# Designing a minibinder against a bacterial Hpt domain-containing protein

Target sequence: MSPSQNFIVDWDSLAENFDNDKFAIALVVDAFLESASESLDKVRQAVQSGEGKAIAMTAHSLKGAILNFGAQMAVSQAQALENHGYGEPGGNAKELFAGLEQSVAQLVAELNNESHRYRE

Starting binder sequence: MEDDEDEFEEILEKVEEFDNLEVRAYLQALVKVFEVFKRRRRRRGRRRSRREDEEEARRILRIFLRSLRGFIRNQRKQ

Every structure and every effect on binding described here is predicted by computation, not measured.

## The binder's second helix

The variant with phenylalanine in place of Tyr26 and glutamine in place of Arg40 is predicted to engage the target far less strongly than the starting design, which remains the incumbent. Tyr26 lies against the target's Asn68 and hydrogen-bonds to it, while Arg40 forms salt bridges with the target's Asp30 and Glu34. The variant has no reliable bound structure. Phenylalanine lacks the hydroxyl and glutamine the charge, so either mutation could be responsible.

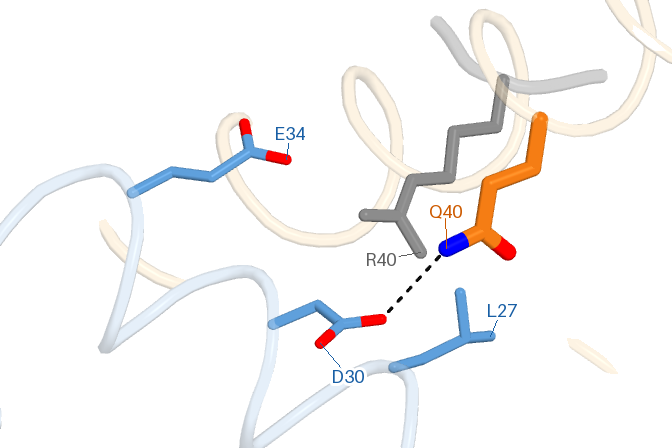
Glutamine in place of Arg40 near the target's Leu27, Asp30 and Glu34, with the old side chain gray, the new one orange and target residues blue. Throughout, dashed lines are the polar contacts of just the one model drawn; the description keeps to bonds found in a majority of the models.

Relative to the incumbent, leucine in place of Val33 with glutamate in place of Arg39 seems to disfavor complex formation heavily. Val33 nestles among the target's Leu27, Val28 and Ala31, and Arg39 pairs with its Glu34. The variant cannot be placed with confidence, but leucine may crowd a space that suits valine, and glutamate would turn an attraction into a repulsion.

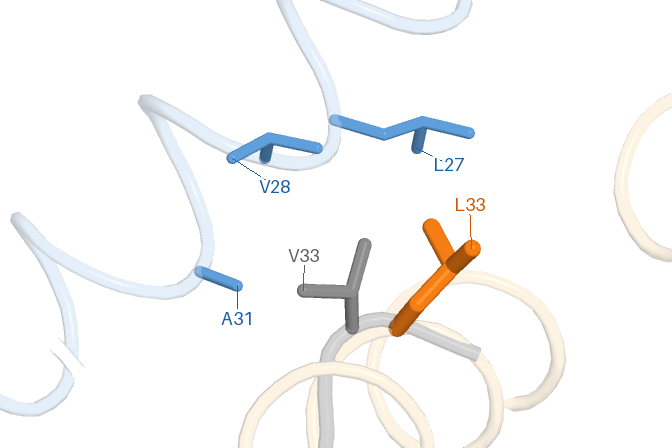
Leucine in place of Val33, overlaid on the earlier pose, with the target's Leu27, Val28 and Ala31.

With glutamate in place of Ala29 and tryptophan in place of Phe37, the complex is likely about as tight as the incumbent's, and neither mutation is kept. Ala29 only grazes the target's Gly64 and Ala65, whereas glutamate rests against Ala65. Tryptophan covers the target's Phe23 and Leu27, just as phenylalanine does. Elsewhere, the binder's Glu22 comes near the target's like-charged Glu82, and the binder's Ile60 leaves the target's Ala24. Both mutated sites appear to have room for more bulk, with no net benefit from this pair.

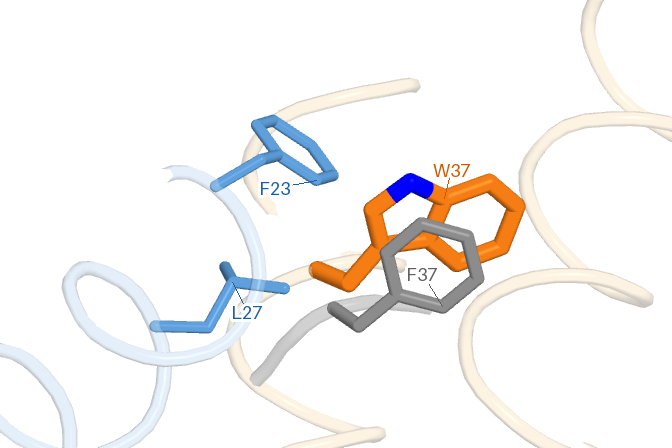
Tryptophan in place of Phe37, with the target's Phe23 and Leu27.

The predicted outcome of tryptophan in place of Ala25 and serine in place of Arg39 is a large loss of engagement. Ala25 sits against the target's His60, where a bulky indole may not fit, and serine cannot reproduce the salt bridge from Arg39 to the target's Glu34. No dependable pose emerges to help separate these explanations.

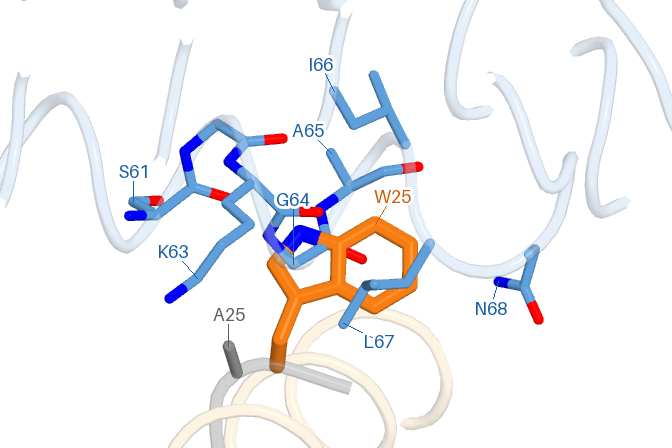
Tryptophan in place of Ala25, overlaid on the earlier pose, with the target's stretch from Ser61 to Asn68.

Carrying alanine in place of Glu22 and leucine in place of Tyr26, the design is probably a much weaker binder than the incumbent. Alanine cannot supply Glu22's salt bridge to the target's Lys63, nor leucine Tyr26's hydrogen bond to the target's Asn68. The binding mode becomes uncertain, as with Phe26, which suggests that the tyrosine matters, although both of its replacements come with another mutation.

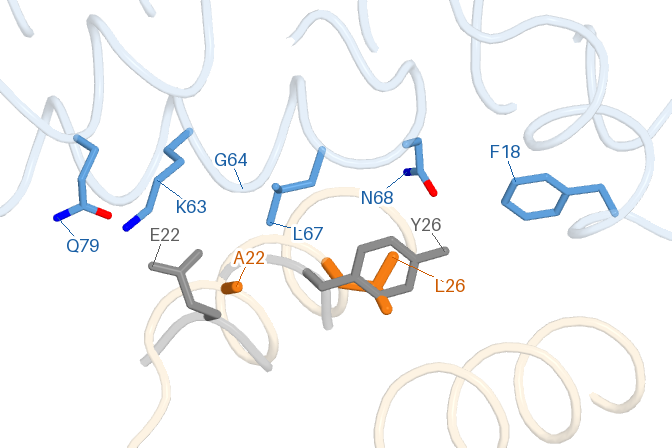
Alanine in place of Glu22 and leucine in place of Tyr26, overlaid on the earlier pose, with target residues including Lys63, Leu67 and Asn68.

The variant with tryptophan in place of Phe37 and methionine in place of Arg40 should bind less tightly than the incumbent. Tryptophan now contacts the target's Leu27 but not Phe23, and methionine trades the salt bridges with the target's Asp30 and Glu34 for packing on Leu27. The binder's Lys32 and Arg59 gain contacts, while its Leu21, Ile60 and Ile63 shed some. Since Trp37 is tolerated alongside Glu29, the missing charge at position 40 is the likelier cause.

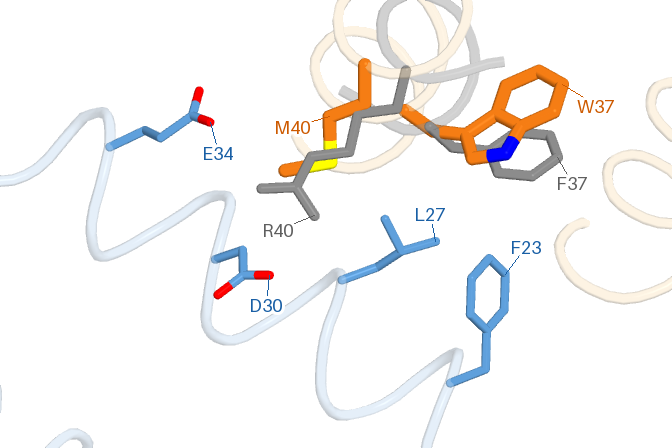
Methionine in place of Arg40 and tryptophan in place of Phe37, with the target's Phe23, Leu27, Asp30 and Glu34.

## Contacts across the second and third helices

With glutamine in place of Arg39 and glutamate in place of Arg66, the binder is modelled as engaging the target less strongly than the incumbent. Arg39 on the second helix pairs with the target's Glu34, and Arg66 on the third with Asp19 in a target loop. Neither replacement holds a lasting contact. These acidic sites presumably favor positive partners, though the loss cannot be divided between them.

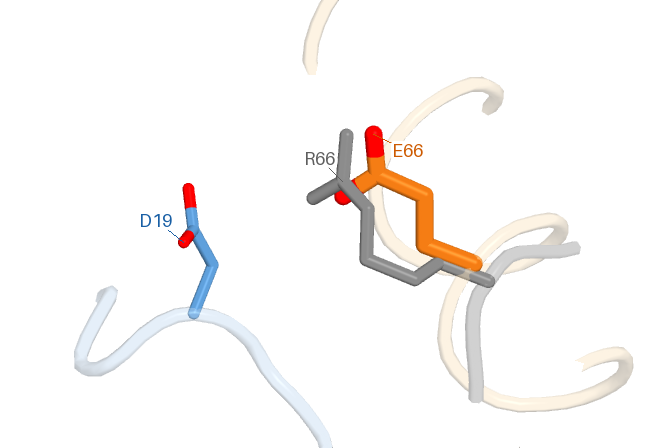
Glutamate in place of Arg66, with the target's Asp19.

Tyrosine in place of Leu21 together with valine in place of Ser67 seems to disfavor complex formation strongly relative to the incumbent. Leu21 lies against the target's His60 and hydrogen-bonds to it through the backbone, while Ser67 touches the target's Phe18. The variant finds no convincing placement. Both new side chains are larger, and valine branches close to the backbone, so crowding at either site is plausible.

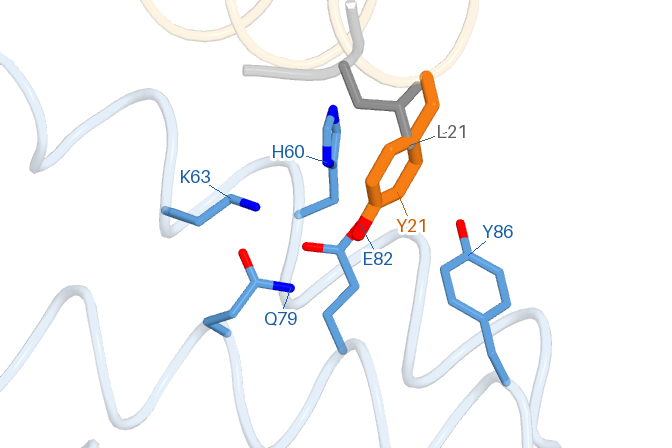
Tyrosine in place of Leu21, overlaid on the earlier pose, with target residues including His60, Lys63 and Glu82.

The complex bearing methionine in place of Leu30 and glutamate in place of Ile63 is likely far looser than the incumbent's. Both original residues press on the target's Phe18, and Ile63 also reaches its Asp19, Asp21 and Ala24. The variant's pose is unresolved. Methionine is a fairly conservative mutation, so suspicion falls mainly on glutamate, which would put a negative charge between an aromatic ring and the aspartates.

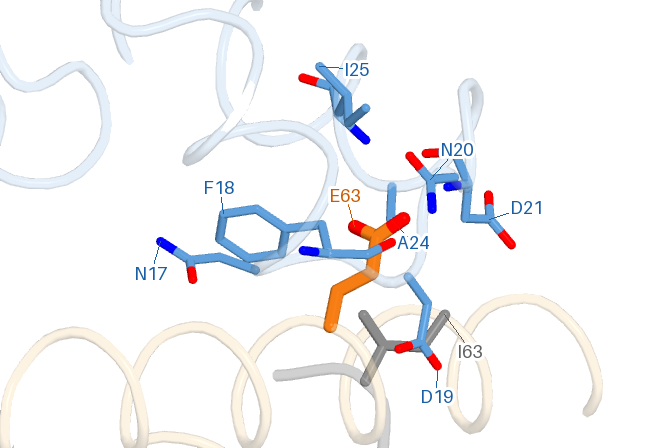
Glutamate in place of Ile63, overlaid on the earlier pose, with target residues including Phe18, Asp19, Asp21 and Ala24.

For serine in place of Ala29 and leucine in place of Val36, the computed outcome is improved engagement, and this variant becomes the incumbent. Where alanine just brushes the target's Gly64 and Ala65, serine hydrogen-bonds to its Asn68. Valine contacts only the target's Ala31, whereas the longer leucine also spreads onto Leu27 and Asp30. The added polar contact and the broader packing may both contribute.

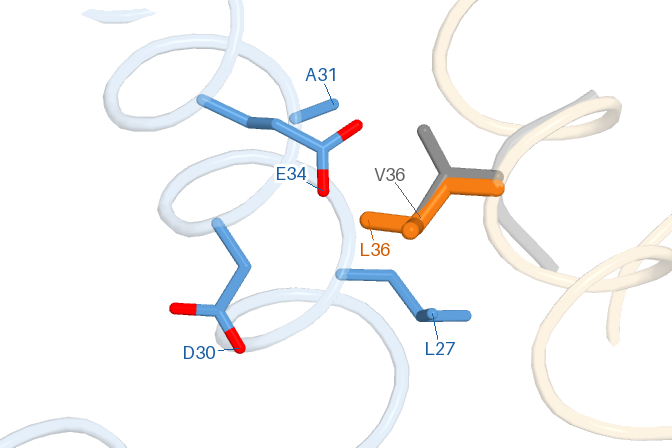
Leucine in place of Val36, with the target's Leu27, Asp30, Ala31 and Glu34.

Carrying leucine in place of Ala25 and valine in place of Glu56, the design is probably a far weaker binder than the new incumbent. Leu25 adds the target's Leu67 to the existing His60 contact, and Val56 settles on the target's Phe23, which glutamate scarcely reaches. However, the binder's Leu21 loses its backbone hydrogen bond to His60. The contacts do not readily explain so large a drop, though the result with Trp25 also hints that position 25 needs to stay small.

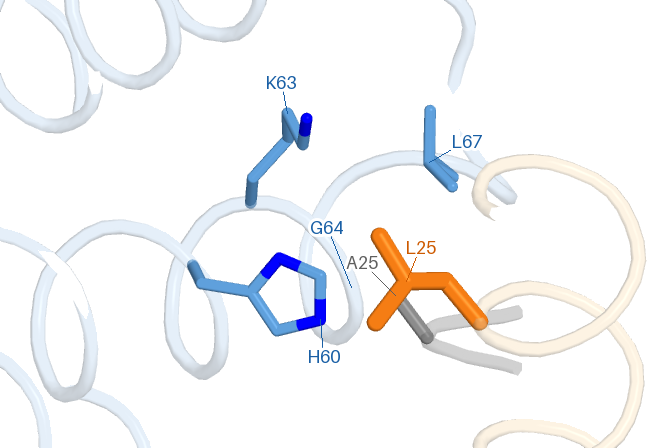
Leucine in place of Ala25, with the target's His60, Lys63, Gly64 and Leu67.

The variant with alanine in place of Ser67 and arginine in place of Asn74 should bind more tightly than the incumbent, and takes over with Ser29 and Leu36 retained. Alanine keeps the contact with the target's Phe18, offering the ring a small nonpolar surface that also suits a helix. Asn74 has no stable partner, but the longer arginine reaches the target's Asn17 and hydrogen-bonds to it. Either mutation could account for the gain.

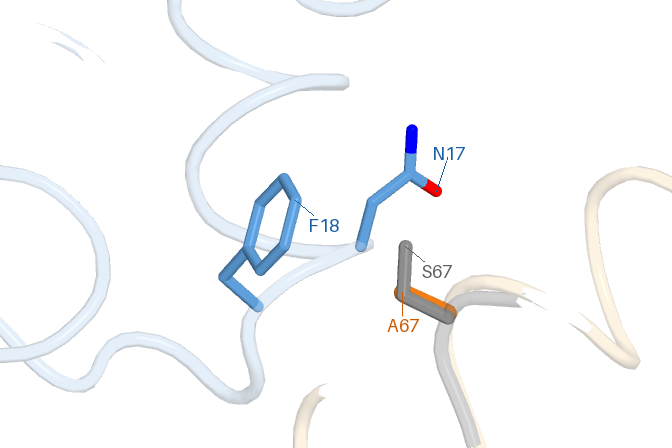
Alanine in place of Ser67, with the target's Asn17 and Phe18.

## The rim of the interface and the binder's first helix

With proline in place of Leu21 and aspartate in place of Glu22, the binder is expected to engage the target about as strongly as the incumbent, which stays. By now Leu21 only skims the target's His60, and proline does likewise. Aspartate packs less against the target's Lys63 but preserves the salt bridge, while the binder's Glu56 loses the contact it makes with the target's Phe23 in the incumbent. Charge may matter more than length at position 22.

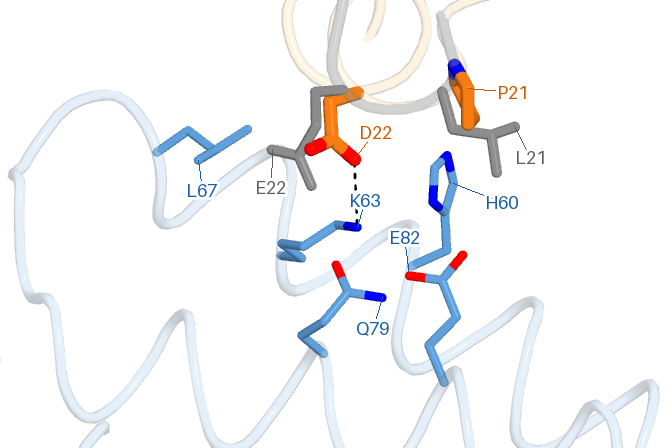
Aspartate in place of Glu22 and proline in place of Leu21, with target residues including His60, Lys63 and Glu82.

Proline in place of Leu21, combined with leucine in place of Arg41, seems to leave complex formation essentially unaffected, and is not adopted. Here Pro21 makes a backbone hydrogen bond to the target's His60, while neither residue at position 41 has a persistent target contact. Proline is probably tolerated because it sits near the start of the second helix, where its rigid backbone is least disruptive.

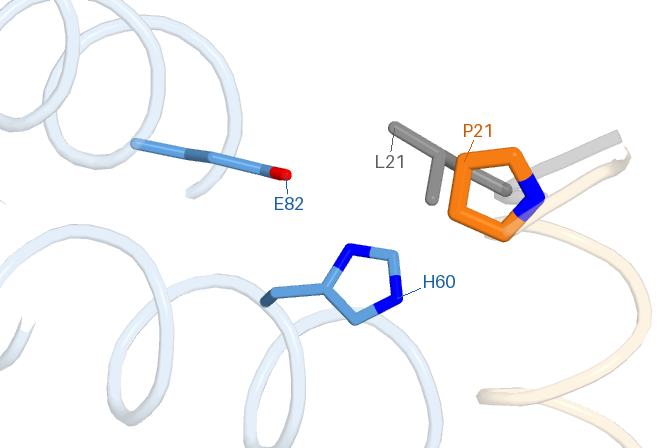
Proline in place of Leu21, with the target's His60 and Glu82.

The complex with leucine in place of both Phe8 and Lys14 is likely little different from the incumbent's, so these mutations are also left behind. Both lie on the first helix, with no sustained target contact before or after. Elsewhere the binder's Glu56 and Ile60 lose some packing, and its Arg66 loses the salt bridge to the target's Asp19, which suggests that this bridge is not indispensable.

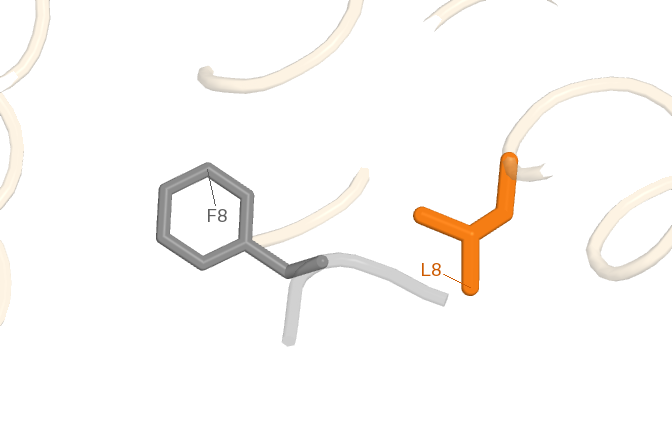
Leucine in place of Phe8, with the earlier binder overlaid on the new pose and no target residue close enough to draw.

Leucine in place of both Glu56 and Arg59 gives a large predicted loss of engagement against the incumbent. Leu56 lies on the target's Phe23, as glutamate does, but Leu59 hardly reaches the target's Asp21, with which arginine forms a salt bridge. Losing that pairing is a natural explanation. However, both variants with a hydrophobic residue at position 56 fare much worse, so the glutamate may matter too.

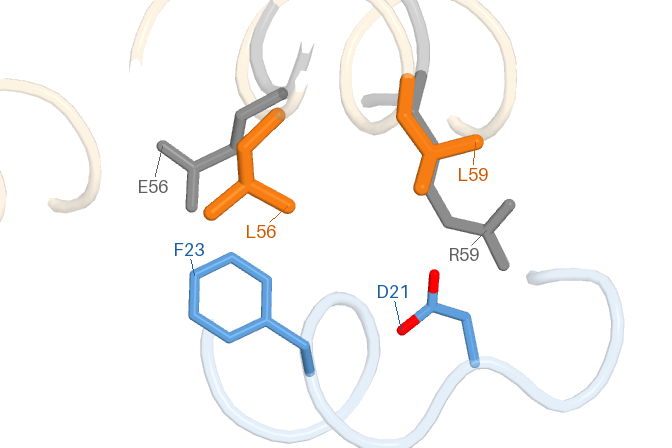
Leucine in place of Glu56 and Arg59, with the target's Asp21 and Phe23.

## The interface as a whole

The best design carries serine in place of Ala29, leucine in place of Val36, alanine in place of Ser67 and arginine in place of Asn74. It is predicted to bind far better than the starting design, through a confidently modelled interface in which Ser29 now hydrogen-bonds to the backbone of the target's Gly64.

Final binder sequence: MEDDEDEFEEILEKVEEFDNLEVRAYLQSLVKVFELFKRRRRRRGRRRSRREDEEEARRILRIFLRALRGFIRRQRKQ

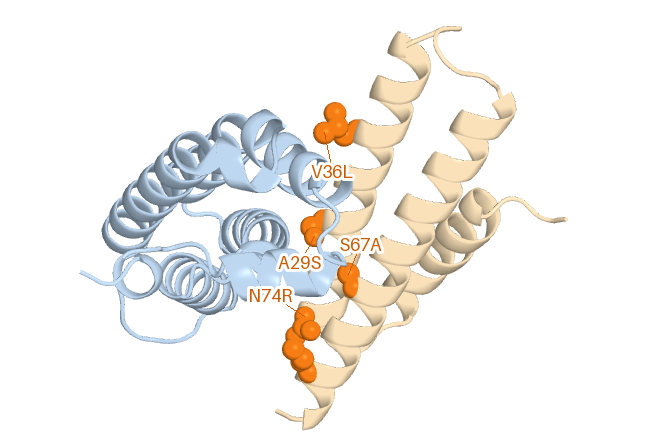
The whole final complex, with the target pale blue, the binder pale orange and the side chains that differ from the start as orange spheres.

The predictions favor a hydrophobic center on the binder's second and third helices. Leu30, Ile63, Phe64 and a small Ala67 cover the target's Phe18, while Val33, Leu36, Phe37 and Ile60 cover the patch formed by the target's Phe23, Ala24, Leu27, Val28 and Ala31.

Around that center they favor complementary charges: binder arginines at 39, 40, 59 and, less critically, 66, facing the target's Glu34, Asp30, Asp21 and Asp19 respectively, and an acidic residue at 22 facing its Lys63. The binder's Tyr26, Ser29 and Arg74 supply hydrogen bonds to the target's Asn68, Gly64 and Asn17.

Because the mutations come in pairs, each warning is an inference. The predictions argue against bulk at binder position 25, losing the tyrosine at 26, an acid at 63, hydrophobic replacements at 56, and neutralizing or reversing the arginines at 39, 40 and 59. Leucine at 33, tyrosine at 21 and valine at 67 are also suspect, while the mutations tried at 8, 14 and 41, away from the target, offer no predicted gain.